# Ranking variants of a minibinder against S100-B

The target is protein S100-B.

Target sequence: MSELEKAMVALIDVFHQYSGREGDKHKLKKSELKELINNELSHFLEEIKEQEVVDKVMETLDNDGDGECDFQEFMAFVAMVTTACHEFFEHE

Starting minibinder sequence: SMLEKIARQLGRLQKRHVRKLRRLFKRASGKHKRKIRKFFREDLKEVNGHRRKYLRAFRRGSPAAERLAKRFILYAVIFNLRAEKLIALVQ

Predicted complex (target, then binder):
């Protein structure tokens, strides 16, 4: 597998590690999304401790209003973070 | 630093989204105007508050600057995703 393909598999794997914990194993509940962000993005994002912040992130990502985050919604979040990181490399 | 560059990029994107929403506001329906006005009153105010706290700490050389950068980055990601959705809705 190419490095790009490995990165794509890693994103899928991380999503399922957290979405597979409770209920619908193909979507992230608020608690699972909070844990994913806190454990996997801690170098970019401050730890989420406040329920209000968890609620706001989920509301932002949840396009269909079911209270959970699917893989497509998760990828939109990752794309925003990754795009911001891309500027970091352009000044080298 | 890495966090400074990320914060700067999200700030540039924020400015682009705000400019686009202001242009769309001029031609938006009454319903869409209310959504844009609410977004500026609430979301823009919130993210700018976090930006100011970060920038103040950064200029002072405060040990809190890194934590506040990460906090601003979180809120800036939220802001920019919500801005994109609003632009798509009212466009």
């Amino acid at each position: 597998m190419s490095e790009l393909e490995k990165a794509m598999v890693a994103l899928i794997d991380v999503f399922h590690q957290y979405s597979g914990r409770e209920g619908d194993k193909h979507k992230l509940k608020k608690s699972e999304l909070k844990e994913l962000i806190n454990n996997e993005l801690s170098h970019f994002l401050e730890e989420i401790k406040e329920q209000e912040v968890v609620d706001k992130v989920m509301e932002t990502l949840d396009n269909d209003g079911d209270g959970e985050c699917d893989f497509q919604e998760f990828m939109a979040f990752v794309a925003m973070v990754t795009t911001a990181c891309h500027e970091f490399f352009e000044h080298e | 630093s890495m966090l400074e560059k990320i914060a700067r990029q999200l700030g540039r994107l924020q400015k682009r989204h705000v400019r686009k929403l202001r242009r769309l506001f001029k031609r938006a329906s009454g319903k869409h105007k209310r959504k844009i006005r609410k977004f500026f009153r609430e979301d823009l105010k919130e993210v700018n508050g976090h930006r100011r706290k970060y920038l103040r700490a950064f200029r002072r050389g405060s040990p809190a600057a890194e934590r506040l950068a990460k906090r601003f980055i979180l809120y800036a990601v939220i802001f920019n995703l919500r801005a994109e959705k609003l632009i798509a809705l009212v466009q």

Every structure and binding effect described here is computed rather than measured.

1. With leucine 3 to lysine installed, the binder is predicted to be equivalent to the parent, meaning the best design so far, here the starting sequence. Leu3, in helix 1, only grazes target His43 and Phe44. Lysine forms a hydrogen bond to the backbone of that histidine, while binder Arg67 loses its salt bridge to target Glu46. The gain and loss may cancel, and Leu3 stays.

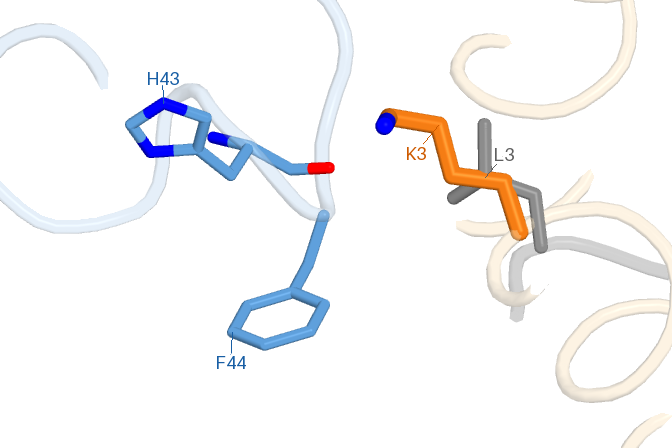
Leucine 3 to lysine beside target His43 and Phe44, with the old side chain gray, the new one orange and target residues blue. Throughout, dashed lines are the polar contacts of just the one model drawn; the text follows the consensus of the predictions, so the two can differ.

2. The isoleucine 73 to methionine design is predicted to perform on par with the parent. In helix 3, Ile73 rests against target Leu45, whereas methionine lies against the neighboring Phe44. Trading one hydrophobic loop partner for another appears to bring no advantage, so the parent stands.

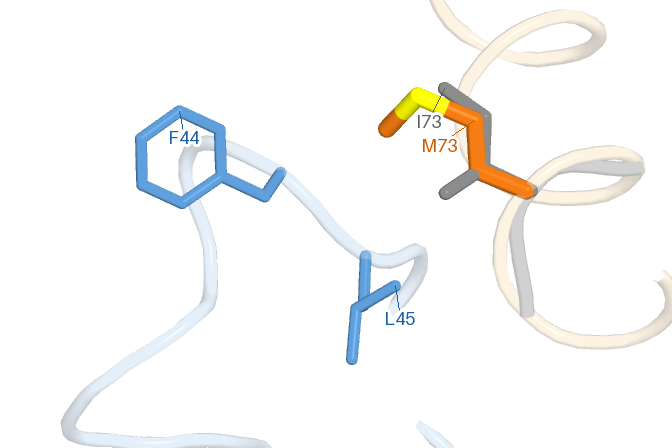
Isoleucine 73 to methionine, with target Phe44 and Leu45.

3. The computed effect of glutamate 46 to lysine on binding is unfavorable. Binder Glu46 reaches from helix 2 to form a salt bridge with target Lys56. Lysine pairs with target Glu52 instead. The new pairing seems a poor replacement, perhaps because it leaves a positive charge near target Lys56. The glutamate is retained.

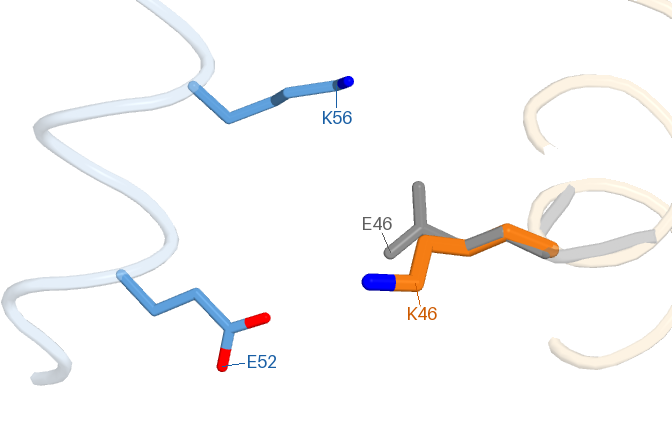
Binder glutamate 46 to lysine, with target Glu52 and Lys56.

4. When leucine 3 to methionine and valine 77 to methionine are modeled together, the complex is destabilized. Binder Met3 settles more closely against target His43 and Phe44. In helix 3, Met77 keeps valine's contacts with target Phe77, Met80 and Val81 and also reaches Leu45, but binder Leu13 separates from target Met80. The longer side chain at 77 may crowd this hydrophobic patch, although neither substitution is tested alone. Both are dropped.

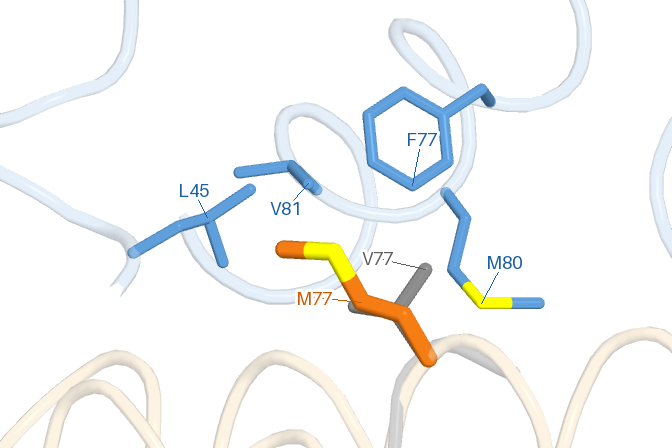
Valine 77 to methionine, with target Leu45, Phe77, Met80 and Val81.

5. Versus the parent, the arginine 71 to lysine design is expected to be an equally good binder. Arg71, in helix 3, forms salt bridges with target Glu46 and Glu50. Lysine still leans on target Glu46 but makes neither bridge, and binder Arg67 loses its bridge to that glutamate too. These charge pairs may contribute little, as often happens where water competes for them. Arg71 remains.

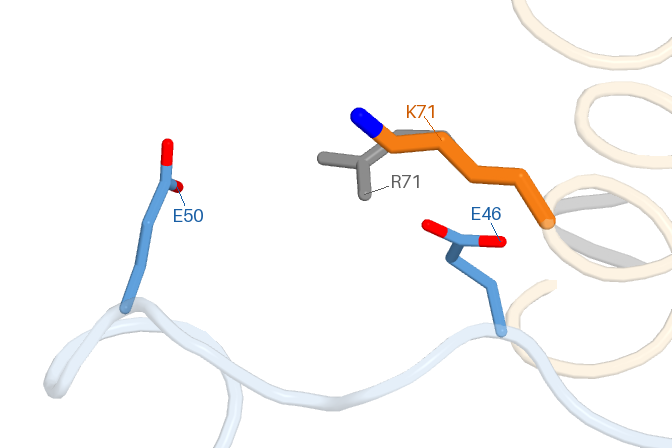
Arginine 71 to lysine, with target Glu46 and Glu50.

6. Computationally, the design carrying isoleucine 78 to leucine binds more favorably than the parent. At this helix 3 position, leucine preserves the contacts with target Lys56 and Val57 and adds Thr60. Binder Glu46 now also presses against target Lys56, and binder Leu81 against target Ala76. Leucine is the same size as isoleucine but branches farther from the backbone, suggesting a better match in shape. This design becomes the parent.

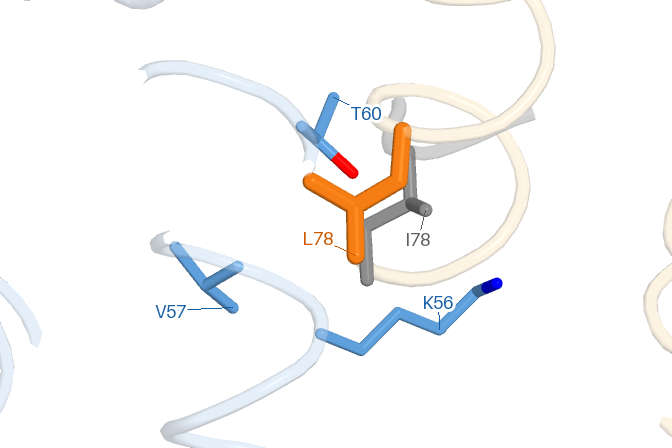
Isoleucine 78 to leucine, with target Lys56, Val57 and Thr60.

7. With isoleucine 6 to leucine and lysine 70 to methionine installed, the binder is predicted to be inferior. In helix 1, Leu6 retains target Phe44, Ala84 and Cys85 and adds Phe88. In helix 3, Met70 lies along the target loop from His43 to Glu46 but lacks lysine's hydrogen bond to the Ser42 backbone. Binder Leu10 gains contact with target Met80. These mixed changes do not identify a cause, and neither substitution is kept.

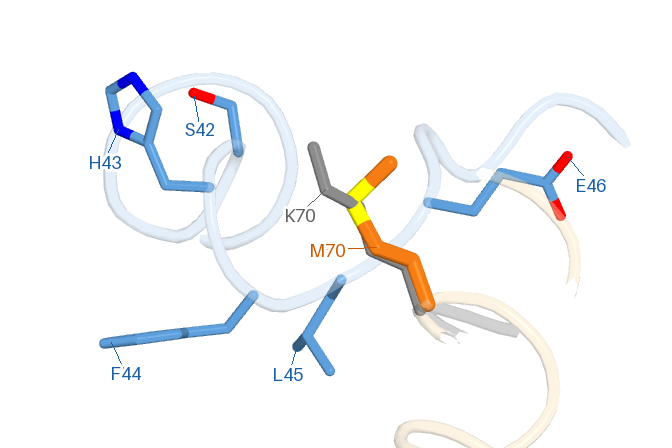
Lysine 70 to methionine, with the target loop from Ser42 to Glu46.

8. The design combining asparagine 80 to aspartate with glutamate 84 to tyrosine is predicted to perform far worse than the parent. Both sit in helix 3. Asp80 touches target Met80 as asparagine does, while Tyr84 loses glutamate's glancing contact with it and finds no lasting partner. Binder Ile6 and Gln9 both lose target Ala84. Placing a charge against a nonpolar methionine could be costly, but the substitutions' effects cannot be separated. Both are discarded.

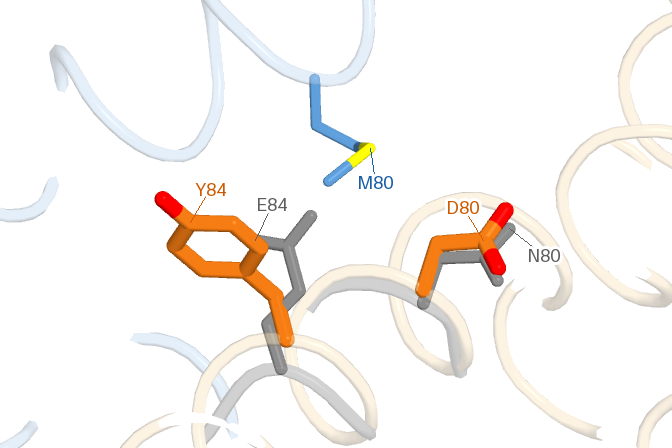
Asparagine 80 to aspartate and glutamate 84 to tyrosine, with target Met80.

9. The predicted effect of lysine 5 to arginine on binding is negligible. Lys5, in helix 1, lies against target Phe88 and His91, and arginine keeps only Phe88. Either residue offers that aromatic ring a long, positively charged side chain, which may explain the tie. The parent keeps Lys5.

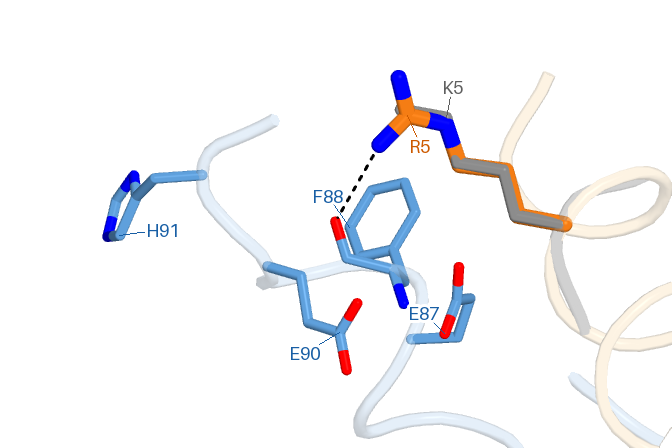
Lysine 5 to arginine, with target Glu87, Phe88, Glu90 and His91.

10. When isoleucine 6 to methionine and tyrosine 75 to phenylalanine are modeled together, the complex is stabilized. Binder Met6 meets the same target residues as isoleucine: Phe44, Ala84 and Cys85. In helix 3, Phe75 keeps tyrosine's contact with target Lys56 and adds Val53, while binder Arg82 gains a salt bridge to target Glu59. Methionine's flexibility or the removal of tyrosine's hydroxyl could improve nonpolar packing, but neither can be credited alone. Both pass into the new parent.

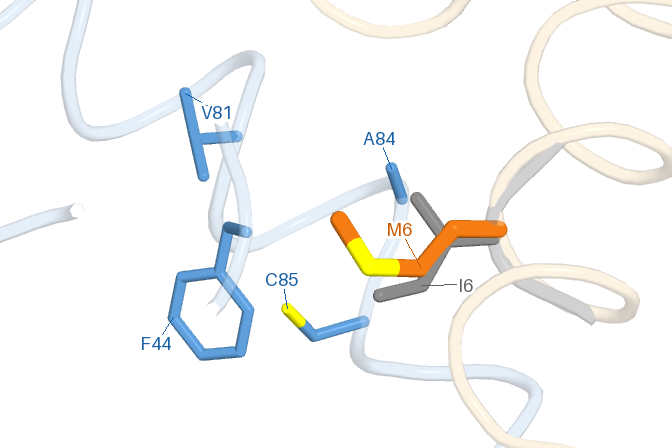
Isoleucine 6 to methionine, with target Phe44, Val81, Ala84 and Cys85.

11. Versus the parent, the design with glutamate 46 to aspartate and valine 77 to isoleucine is expected to bind about equally well. The shorter binder Asp46 no longer lies against target Lys56 but preserves the salt bridge. Binder Ile77 covers target Phe77, Met80 and Val81 just as valine does, and binder Arg82 is no longer near the like charge of target Lys56. The essential chemistry seems conserved, and the parent is unchanged.

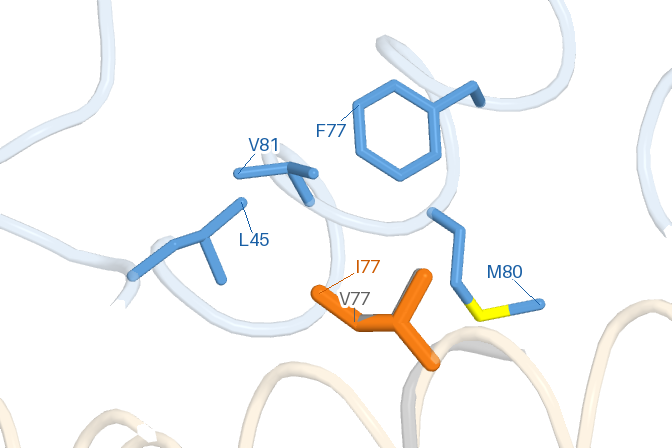
Valine 77 to isoleucine, with target Leu45, Phe77, Met80 and Val81.

12. Computationally, the design carrying phenylalanine 58 to lysine binds comparably to the parent. Neither side chain at this helix 2 position makes sustained contact with the target, which probably explains why so large a chemical change is tolerated. Phe58 stays.

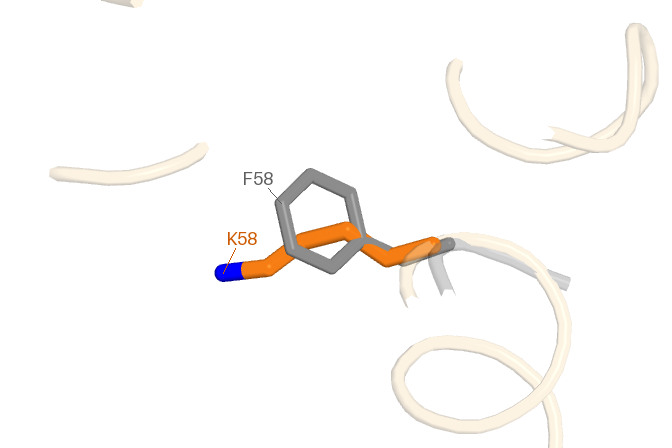
Phenylalanine 58 to lysine, with no target residue near enough to show.

13. With lysine 70 to histidine installed, the binder is predicted to be inferior. Histidine still covers target His43 through Glu46, but the backbone hydrogen bond moves from target Ser42 to Phe44. Elsewhere, binder Gln9 and Leu13 lose touch with target Glu87 and Met80, respectively, and binder Arg82 loses its bridge to target Glu59. The binder may sit differently, though these contacts do not settle the cause. The substitution is dropped.

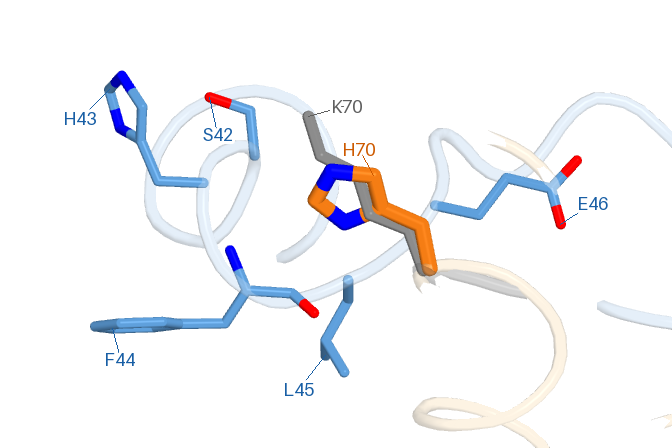
Lysine 70 to histidine, with the target loop from Ser42 to Glu46.

14. The design combining lysine 70 to arginine with leucine 74 to tyrosine is predicted to perform far worse than the parent. Binder Arg70 gives up the hydrogen bond to target Ser42 and the contact with His43. In helix 3, Tyr74 keeps leucine's partners, target Leu45 and Ile48, and extends to Val53 and Val57. Binder Arg82 gains a hydrogen bond to target Thr60, while binder Arg71 loses its bridge to target Glu46. A bulky ring with a hydroxyl may fit poorly among these aliphatic residues, though the arginine could also contribute. Neither is kept.

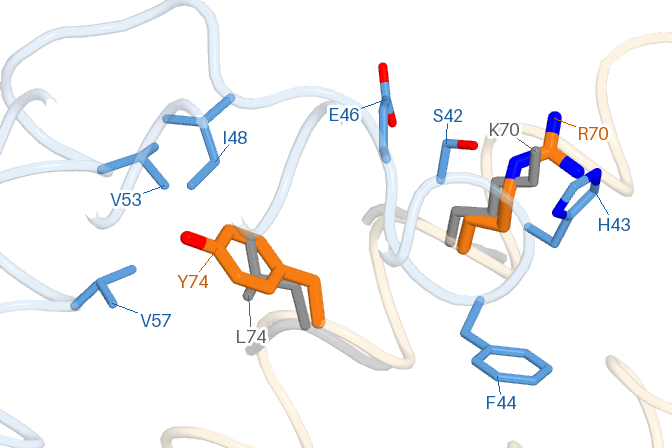
Lysine 70 to arginine and leucine 74 to tyrosine, with target residues including Ser42, His43, Ile48, Val53 and Val57.

15. The computed effect of isoleucine 73 to tryptophan together with leucine 74 to valine is strongly unfavorable. In this parent Ile73 only brushes target Phe44 and Leu45, whereas tryptophan rests on Phe44. The shorter binder Val74 keeps target Leu45 but loses Ile48. Binder Lys70 also loses target Phe44, and binder Phe75 loses target Val53, although binder Asp43 gains a salt bridge to target Lys56. Tryptophan may displace its neighbors, or valine may leave a gap. The parent stands.

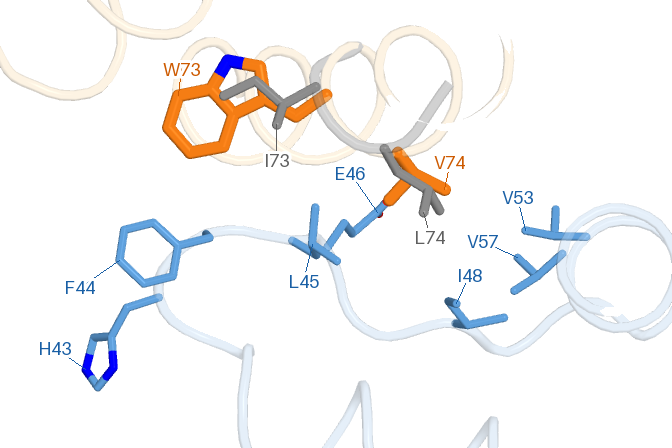
Isoleucine 73 to tryptophan and leucine 74 to valine, with target residues including Phe44, Leu45, Ile48 and Val53.

16. When lysine 70 to tyrosine is modeled, the complex is stabilized. Tyrosine lies across target Phe44, Leu45 and Glu46, without lysine's His43 contact or Ser42 hydrogen bond. Binder Glu46 packs less closely with target Lys56, and binder Gln9 and Leu13 lose the same contacts as in the histidine design. Those shared losses and the missing hydrogen bond therefore cannot by themselves explain the earlier declines. Tyrosine's larger ring may suit this loop better than histidine's, although no added contact accounts for the gain. This design becomes the parent.

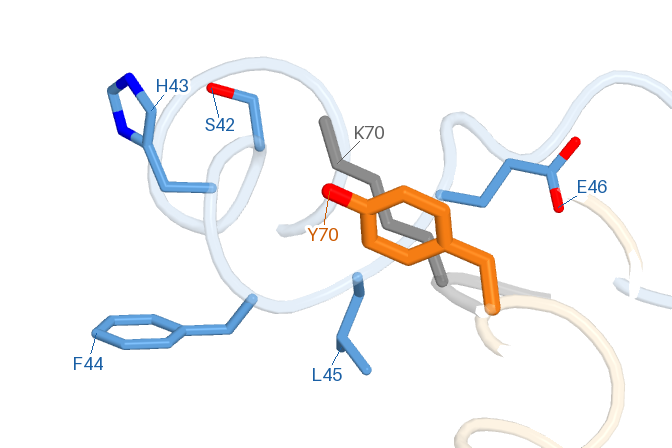
Lysine 70 to tyrosine, with the target loop from Ser42 to Glu46.

17. Versus the parent, the arginine 82 to valine design is expected to be an equally good binder. Arg82, in helix 3, rests on target Thr60, which valine scarcely reaches. Binder Leu81 also loses that threonine, while binder Leu10 gains target Met80. The changes may offset one another, and Arg82 is retained.

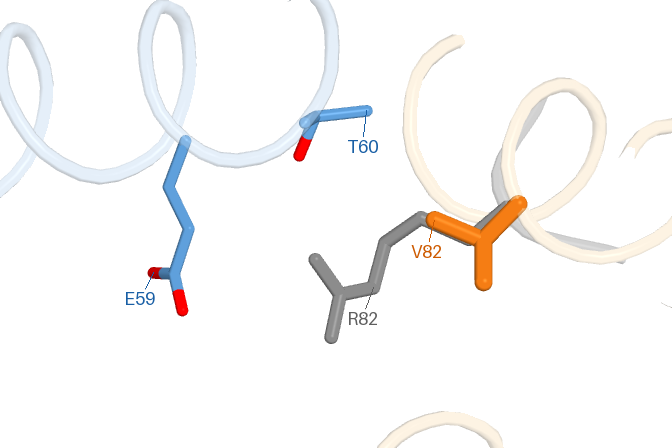
Arginine 82 to valine, with target Glu59 and Thr60.

The best overall is design 16, predicted to bind far better than the starting sequence. It carries isoleucine 6 to methionine, lysine 70 to tyrosine, tyrosine 75 to phenylalanine and isoleucine 78 to leucine.

Final sequence: SMLEKMARQLGRLQKRHVRKLRRLFKRASGKHKRKIRKFFREDLKEVNGHRRKYLRAFRRGSPAAERLAYRFILFAVLFNLRAEKLIALVQ

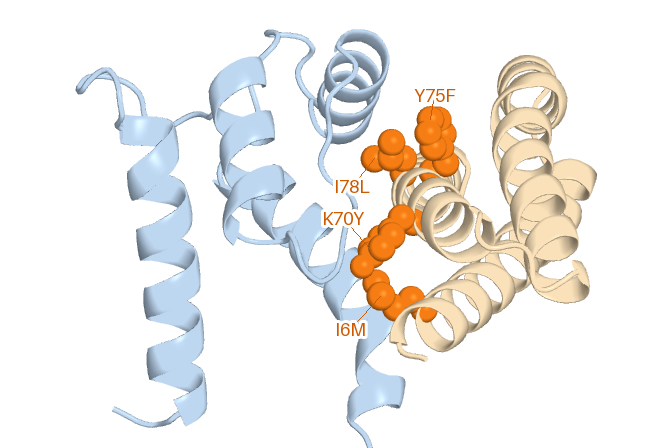
The final complex, with the target pale blue, the binder pale orange and the side chains that differ from the start as orange spheres.

Against S100-B, the predictions favor a largely hydrophobic face with closely matched side-chain shapes. Binder helix 3 carries most of it: tyrosine at 70 for the target's Phe44 to Glu46 loop, leucine at 74 for Ile48, valine or isoleucine at 77 for Phe77, Met80 and Val81, and leucine at 78 for Lys56, Val57 and Thr60. Binder Leu81, never varied, extends this face. Methionine at 6, facing target Phe44, Ala84 and Cys85, is favored jointly with phenylalanine at 75. Binder position 46 does best with an acidic side chain for target Lys56, while positions 3, 5, 58, 71, 73 and 82 tolerate the single substitutions tried.

The predictions argue against lysine at binder position 46 and histidine at 70. More tentatively, since the evidence comes from paired substitutions, they disfavor enlarging or shrinking Leu74, methionine at 77, and aspartate at 80 combined with tyrosine at 84. Throughout, they appear to reward how well a side chain fits more than how many target residues it reaches.